# A nanobody against a Pseudomonas Arc family DNA-binding protein

The target is an Arc family DNA-binding protein from Pseudomonas: MSREDSQFKLRMPAELREKVEASAKEAKRSLNAEIVARLEDSLAEVSPPQTLLPAAKAKELAAASRQKISSVIKNRVAENVSRAIRFGHASTEIEVRDLELEFLSDKAFDELSASISSYLNDAGYVAEWDGPLYLSVSFEDS

The starting nanobody, numbered sequentially along its chain: QVQLVESGGGLVQVGGSLRLSCVVSGSISDDSFMGWYRQAPGKRREMVADINYGGRTFYAGSVKGRFTISRDNAKKTSYLQMNNVKPEDTGVYYCRLLDEGDYWGQGTQVTVSS

A model of the two together, with the target as the first chain:
């Protein structure tokens, strides 16, 4: 985000531009800052070979990544519950297999799942986990 | 064409043991899950145990410490070892394979008697 950085012109499809502009507005930052942030996030996963991180730092970064996973799951719950409400359903099931939760440690999985269950229970939902595959959320007695 | 065949169900006394088996005919991928689910009369089908291809296991709280899921990838078979069974373990037990598709067996009855 430096004024010293090089510039170039980018053509964007109108629909994509609208989505990125809306996201930037919600994040209270410029379109340029939003695009740079998304590119930095995308490229961080494809790094050149680096020196091995100290284990304490790797633990810290992995914990931060689990917060992003928690947000993804909560968003999926909100979307699925909204759909269930529109169709008069009493419950919904959220797929989470693509998040590869079976590769978390037992402690990390238990903490993540318990945190999300507590969040849902506090809002009045019954949450039931099918291991690392599905999260069932209900809001009526069936 | 994938088919799952459960076996090993039956009558077992409270505190006893039973071993269920599920044989898969057809192809299984190396990112598949196998699992056991059960349904008691008047209740929803519930998860009992899951196991991934590499052997990582997950259990329902009500069976943890009593039941053990395992799989033999060469035989395309999953097993559910049920120990110290309780009356609430009574129900129809279904084998599941979650692979490219989602496949279920026809179920095997387990009845726990006092």
């Amino acid at each position: 985000m430096s004024r010293e950085d090089s510039q170039f012109k980018l053509r964007m499809p109108a629909e994509l531009r609208e989505k990125v502009e809306a996201s930037a507005k919600e994040a209270k930052r410029s379109l340029n800052a939003e695009i740079v942030a998304r590119l930095e996030d995308s490229l961080a996963e494809v790094s050149p070979p680096q020196t091995l991180l100290p284990a304490a730092k790797a633990k810290e970064l992995a914990a931060a990544s689990r917060q992003k996973i928690s947000s993804v799951i909560k968003n999926r719950v909100a979307e699925n519950v909204s759909r269930a409400i529109r169709f008069g359903h009493a419950s919904t099931e959220i797929e989470v297999r693509d998040l590869e939760l079976e590769f978390l440690s037992d402690k990390a999985f238990d903490e993540l799942s318990a945190s999300i269950s507590s969040y849902l229970n506090d809002a009045g939902y019954v949450a039931e986990w099918d291991g690392p595959l599905y999260l069932s959320v209900s809001f009526e007695d069936s | 064409q994938v088919q799952l065949v459960e076996s090993g169900g039956g009558l077992v006394q409270v505190g006893g043991s039973l071993r269920l088996s599920c044989v898969v005919s057809g192809s299984i991928s190396d990112d598949s899950f196998m699992g056991w689910y059960r349904q008691a009369p008047g209740k929803r089908r519930e998860m009992v145990a899951d196991i991934n291809y590499g052997g990582r296991t997950f259990y329902a709280g009500s069976v943890k410490g009593r039941f053990t899921i395992s799989r033999d990838n060469a035989k395309k078979t999953s097993y559910l070892q049920m120990n110290n069974v309780k009356p609430e373990d009574t129900g129809v037990y279904y084998c599941r394979l979650l692979d490219e598709g989602d496949y279920w067996g026809q179920g095997t009855q387990v009845t726990v008697s006092s």

All structures and binding outcomes here are computed predictions, not measurements.

## CDR2 and the surface around target Glu102

Step 1, Ser32Gly + Asp50Gly + Phe58Asn + Leu98Phe, gives much lower predicted affinity. In the starting binder, Phe58 of CDR2 rests against target Glu102, Phe109, Gly131 and Pro132, while Leu98 of CDR3 meets target Arg97 and Leu133. The variant cannot be placed reliably. Losing the ring at 58 is a plausible cause, but the four edits cannot be separated.

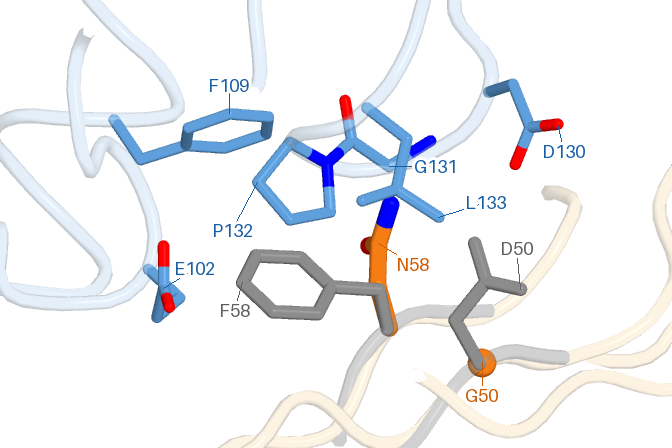
Phe58Asn and Asp50Gly overlaid on the earlier pose near target Glu102, Phe109 and Asp130, with old side chains gray, new ones orange and target residues blue. Only one of the repeated predictions is pictured each time, with dashes for its possible hydrogen bonds; the discussion ignores those that don't recur across predictions.

Step 2, Phe58Leu + Asp99Glu, is predicted to be strongly damaging, and again no dependable pose emerges. Binder Asp99 hydrogen-bonds to target Arg97 through its backbone, which glutamate could also do, so suspicion falls on exchanging the flat ring at 58 for a smaller, branched leucine.

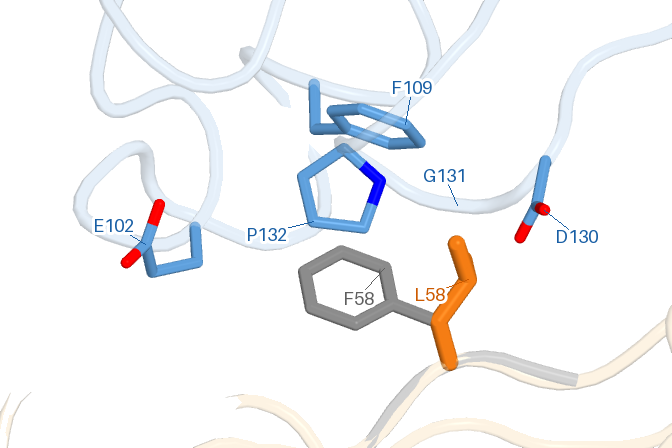
Phe58Leu overlaid on the earlier pose beside target Glu102, Phe109, Gly131 and Pro132.

With Arg56Gln alone in step 3, predicted affinity falls sharply. This CDR2 arginine hydrogen-bonds to the backbone of target Glu102 and Leu104 and forms a salt bridge with target Asp106. Glutamine is shorter and uncharged, so it probably cannot sustain that network, and the binding mode becomes uncertain. The starting design remains the current lead.

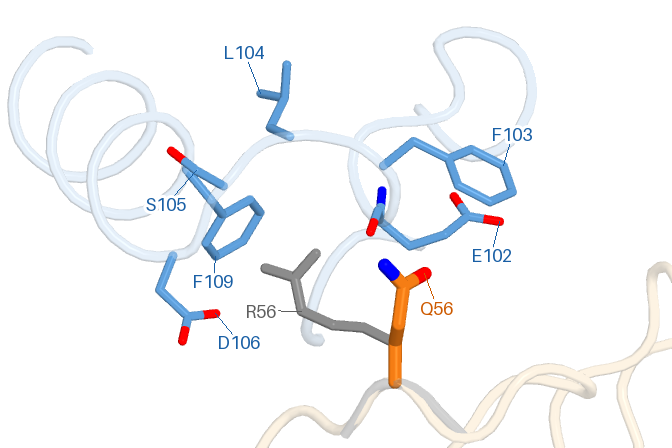
Arg56Gln overlaid on the earlier pose near target Glu102, Leu104 and Asp106.

Step 4, Asp31Ser + Phe58Trp, is expected to give a stronger binder and becomes the current lead. Ser31 in CDR1 keeps the backbone hydrogen bond to target Arg97, Trp58 covers the same patch as phenylalanine, and binder Asn52 gains a hydrogen bond to target Glu102. The broader indole may fit the patch better, although either edit could be responsible.

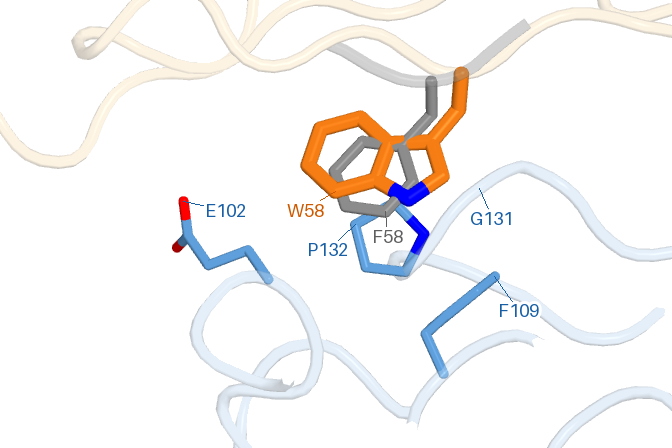
Phe58Trp against target Glu102, Phe109, Gly131 and Pro132.

## CDR1 and CDR3 around target Arg97 and Leu133

Step 5, Phe33Ile + Asp102Glu, is predicted to be highly deleterious. Phe33 of CDR1 lies against target Arg97, Glu102, Pro132 and Leu133, whereas Asp102 of CDR3 only grazes target Tyr134. The variant has no trustworthy pose to inspect, but removal of the well-surrounded ring seems the likelier cause.

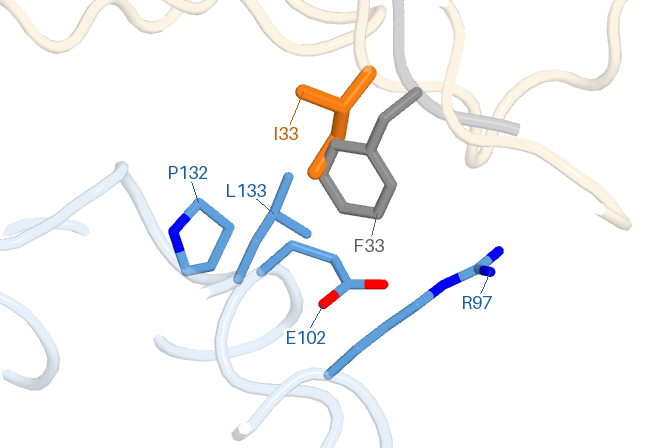
Phe33Ile with target Arg97, Glu102, Pro132 and Leu133.

For step 6, Ser31Phe + Leu98Asp, predicted affinity is lower. Phe31 makes only the existing backbone bond. Asp98 gains a salt bridge to target Arg97 and a hydrogen bond to target Tyr134, but binder Asp99 loses its backbone bond to that arginine. The new polar contacts may not repay the cost of stripping water from a carboxylate beside target Leu133.

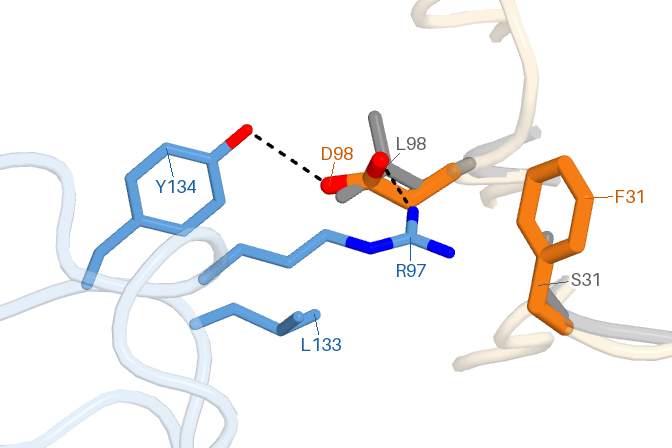
Leu98Asp and Ser31Phe near target Arg97, Leu133 and Tyr134.

## Target Asp130 and the neighbouring surface

Step 7, Asp50Met, is predicted to be beneficial and is carried forward. Asp50 in CDR2 holds a negative charge close to target Asp130. Methionine instead lies against both that residue and target Leu133, so relief of repulsion and added packing probably explain the gain. Binder Arg56 also reaches the backbone of target Ser105, while binder Leu98 loses its packing against target Arg97.

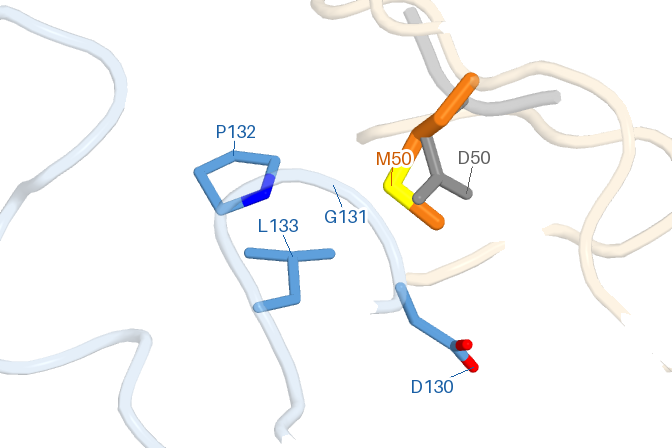
Asp50Met beside target Asp130, Gly131, Pro132 and Leu133.

Step 8, Ser32Lys + Phe33Tyr + Arg56Gln + Leu98Ile, is expected to give a far weaker binder. Lys32 brings positive charge near target Arg97, and Ile98 loses touch with target Tyr134. Gln56 retains a bond to the backbone of target Glu102 but gives up target Leu104, Ser105 and Asp106. Tyr33 gains a hydrogen bond to target Glu102, while binder Ser31 and Asn52 lose their bonds to the target. Given step 3, Arg56Gln probably contributes.

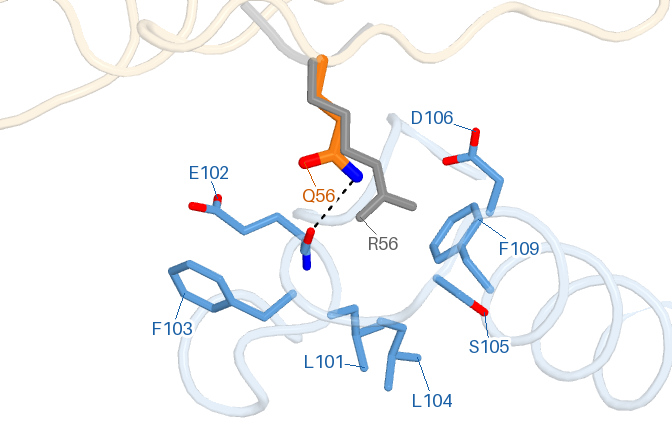
Arg56Gln beside target Glu102, Leu104, Ser105 and Asp106.

In step 9, Ser31Asp + Met50Asp + Trp58Phe + Leu98Val, predicted affinity falls steeply. This undoes every retained edit and shortens residue 98. Asp31 forms a salt bridge with target Arg97, and Val98 touches target Arg97 and Leu133. These contacts apparently cannot offset the smaller ring at 58 and the renewed repulsion from target Asp130.

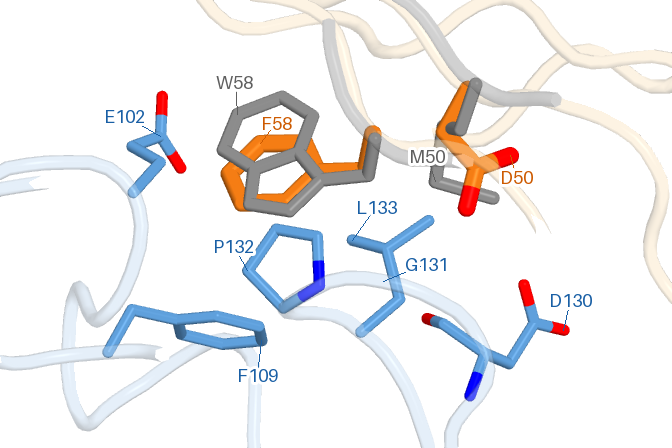
Trp58Phe and Met50Asp near target Phe109, Asp130, Pro132 and Leu133.

## The target strands at Glu93, Asp130 and Tyr134

Step 10, Asp102Arg, is predicted to be damaging. Binder Asp102 has no persistent partner in the current lead, whereas arginine pairs with target Glu93 and leans on target Tyr134. Binder Lys64 also gains a salt bridge to target Asp110. However, binder Arg56 loses target Ser105 and binder Leu98 loses target Tyr134. These mixed changes do not clearly explain the result.

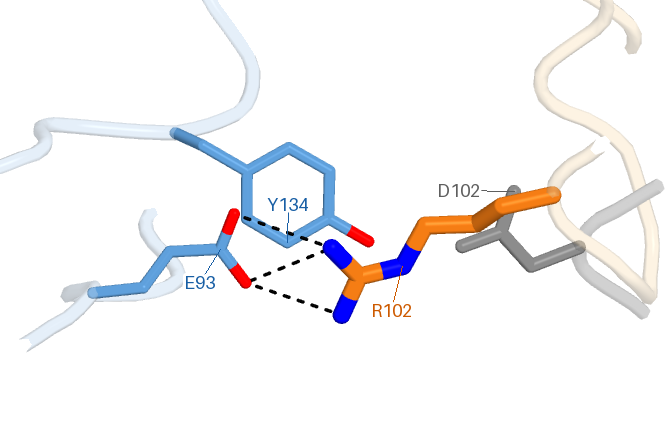
Asp102Arg with target Glu93 and Tyr134.

Step 11, Ser31Asp + Met34Leu + Met50Asp + Thr57Lys, has lower predicted affinity. Binder positions 34 and 57 make no lasting target contact before or after, and position 31 keeps its backbone bond. The most evident liability is Asp50, which again faces target Asp130 with a like charge.

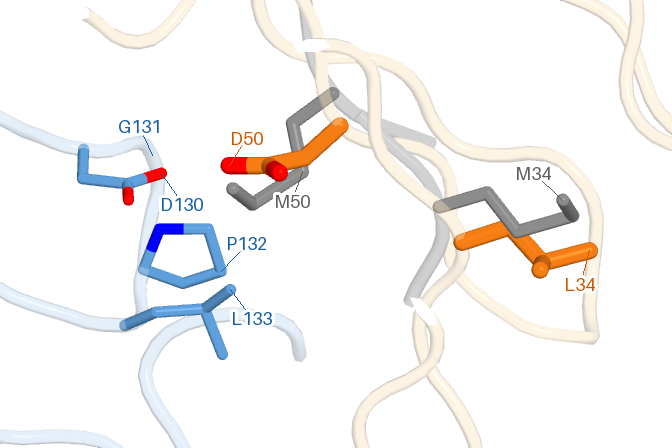
Met50Asp and Met34Leu, shown with target Asp130 through Leu133.

Step 12, Phe33Gly + Met50Phe + Asn52Asp + Arg56Ser, is predicted to be severely deleterious, and no reliable complex is modelled. The edits remove the ring at 33 and the arginine at 56, add bulk beside target Asp130, and put an acid where Asn52 bonds to target Glu102. Any of these could contribute.

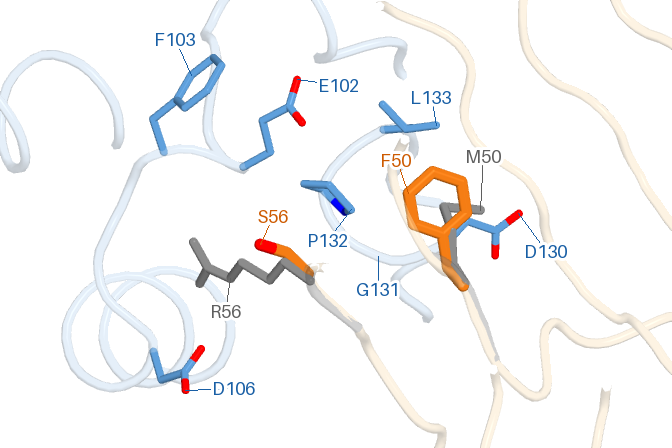
Arg56Ser and Met50Phe overlaid on the earlier pose near target Glu102, Asp106, Asp130 and Leu133.

With step 13, Met50Ser + Thr57Ala + Glu100Gly + Asp102Arg, predicted affinity rises, and all four edits enter the current lead. Ser50 trades methionine's packing for a hydrogen bond to target Asp130. Arg102 meets target Glu93 and Tyr134, with the same losses elsewhere as in step 10, and framework Glu46 of the binder now lies near the like-charged target Glu128. Binder positions 57 and 100 still lack stable contacts. Since Asp102Arg alone lowers predicted affinity, the gain seems to need its companions, perhaps the serine hydroxyl, though none is tested separately.

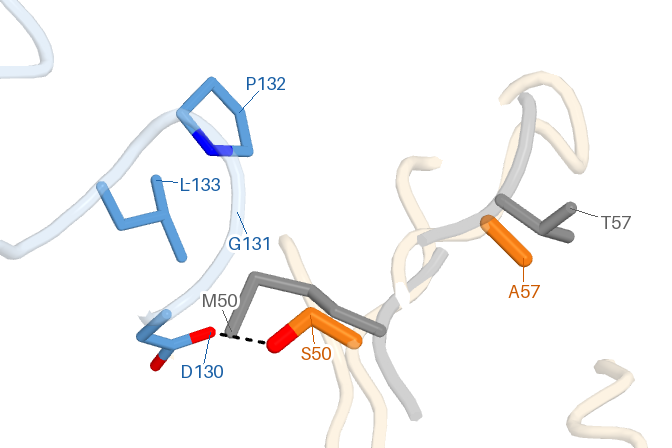
Met50Ser and Thr57Ala, shown with target Asp130 through Leu133.

Step 14, Ser31Tyr + Asn52Gln + Arg96Lys + Leu98Trp, is expected to yield a much weaker binder. Lys96 preserves the CDR3 salt bridge to target Asp130, and Trp98 extends beyond target Leu133 to target Arg97 and Tyr134. Yet Tyr31 and Gln52 merely brush target Arg97 and Glu102, respectively. Their lost hydrogen bonds suggest that the larger side chains disturb the fit.

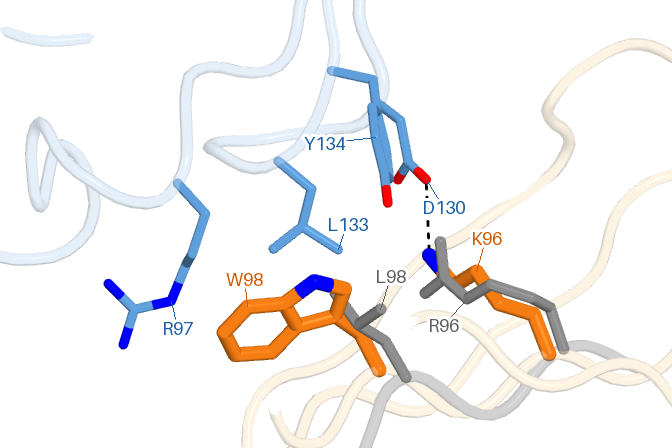
Leu98Trp and Arg96Lys near target Arg97, Asp130, Leu133 and Tyr134.

For step 15, Ser50Tyr, predicted affinity is far lower, so serine stays. Tyrosine presses against target Asp130 and Leu133, but serine's hydrogen bond disappears, as does the salt bridge from binder Arg96 to that aspartate. Binder Arg102 switches from target Glu93 to target Glu95. A rigid ring probably crowds a site that flexible methionine can adapt to.

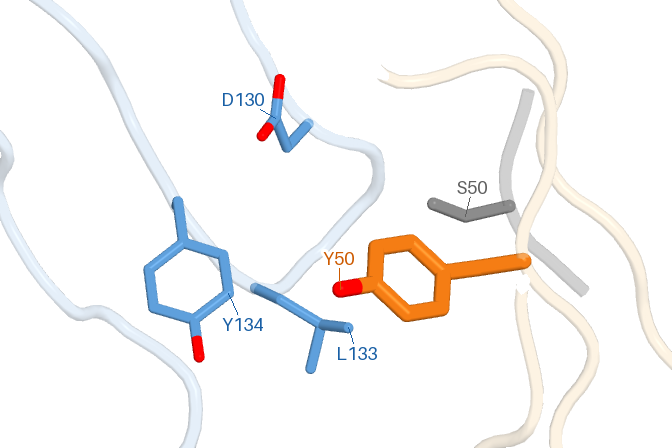
Ser50Tyr beside target Asp130, Leu133 and Tyr134.

## The whole interface

The best design comes from step 13 and carries Asp31Ser + Asp50Ser + Thr57Ala + Phe58Trp + Glu100Gly + Asp102Arg. Its predicted affinity is much higher than that of the start, and its interface is modelled with confidence.

Its sequence is: QVQLVESGGGLVQVGGSLRLSCVVSGSISDSSFMGWYRQAPGKRREMVASINYGGRAWYAGSVKGRFTISRDNAKKTSYLQMNNVKPEDTGVYYCRLLDGGRYWGQGTQVTVSS

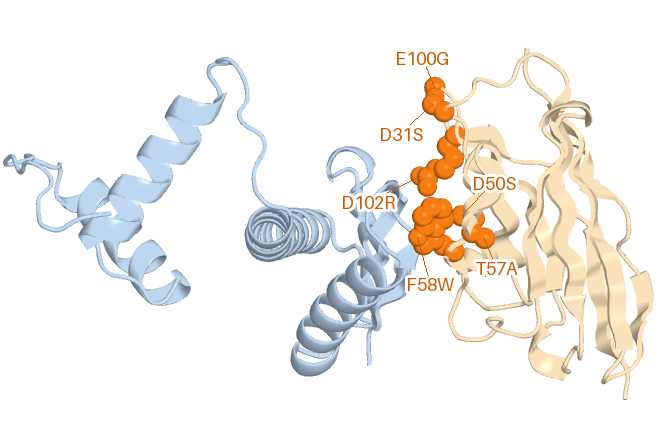
The final complex, with the target pale blue, the binder pale orange and side chains that differ from the start as orange spheres.

The predictions favor a binder with arginine at 56, reaching the target backbone and target Asp106, and aromatic rings at 33 and 58 around target Pro132. Phe33 and Trp58 fare best, although both positions change only alongside other edits. Target Asp130 is best served by binder Tyr37, Met47 and Arg96, together with a small polar or flexible neutral residue at 50. Binder Ser31, Asn52 and Leu98 complete the surface against target Arg97, Glu102 and Leu133, respectively, while binder Arg102 is favored only in combination.

The clearest things to avoid are glutamine at binder position 56 and aspartate or tyrosine at 50. Less directly, the predictions also disfavor removing the rings at 33 and 58, and accepting new contacts at the expense of existing hydrogen bonds.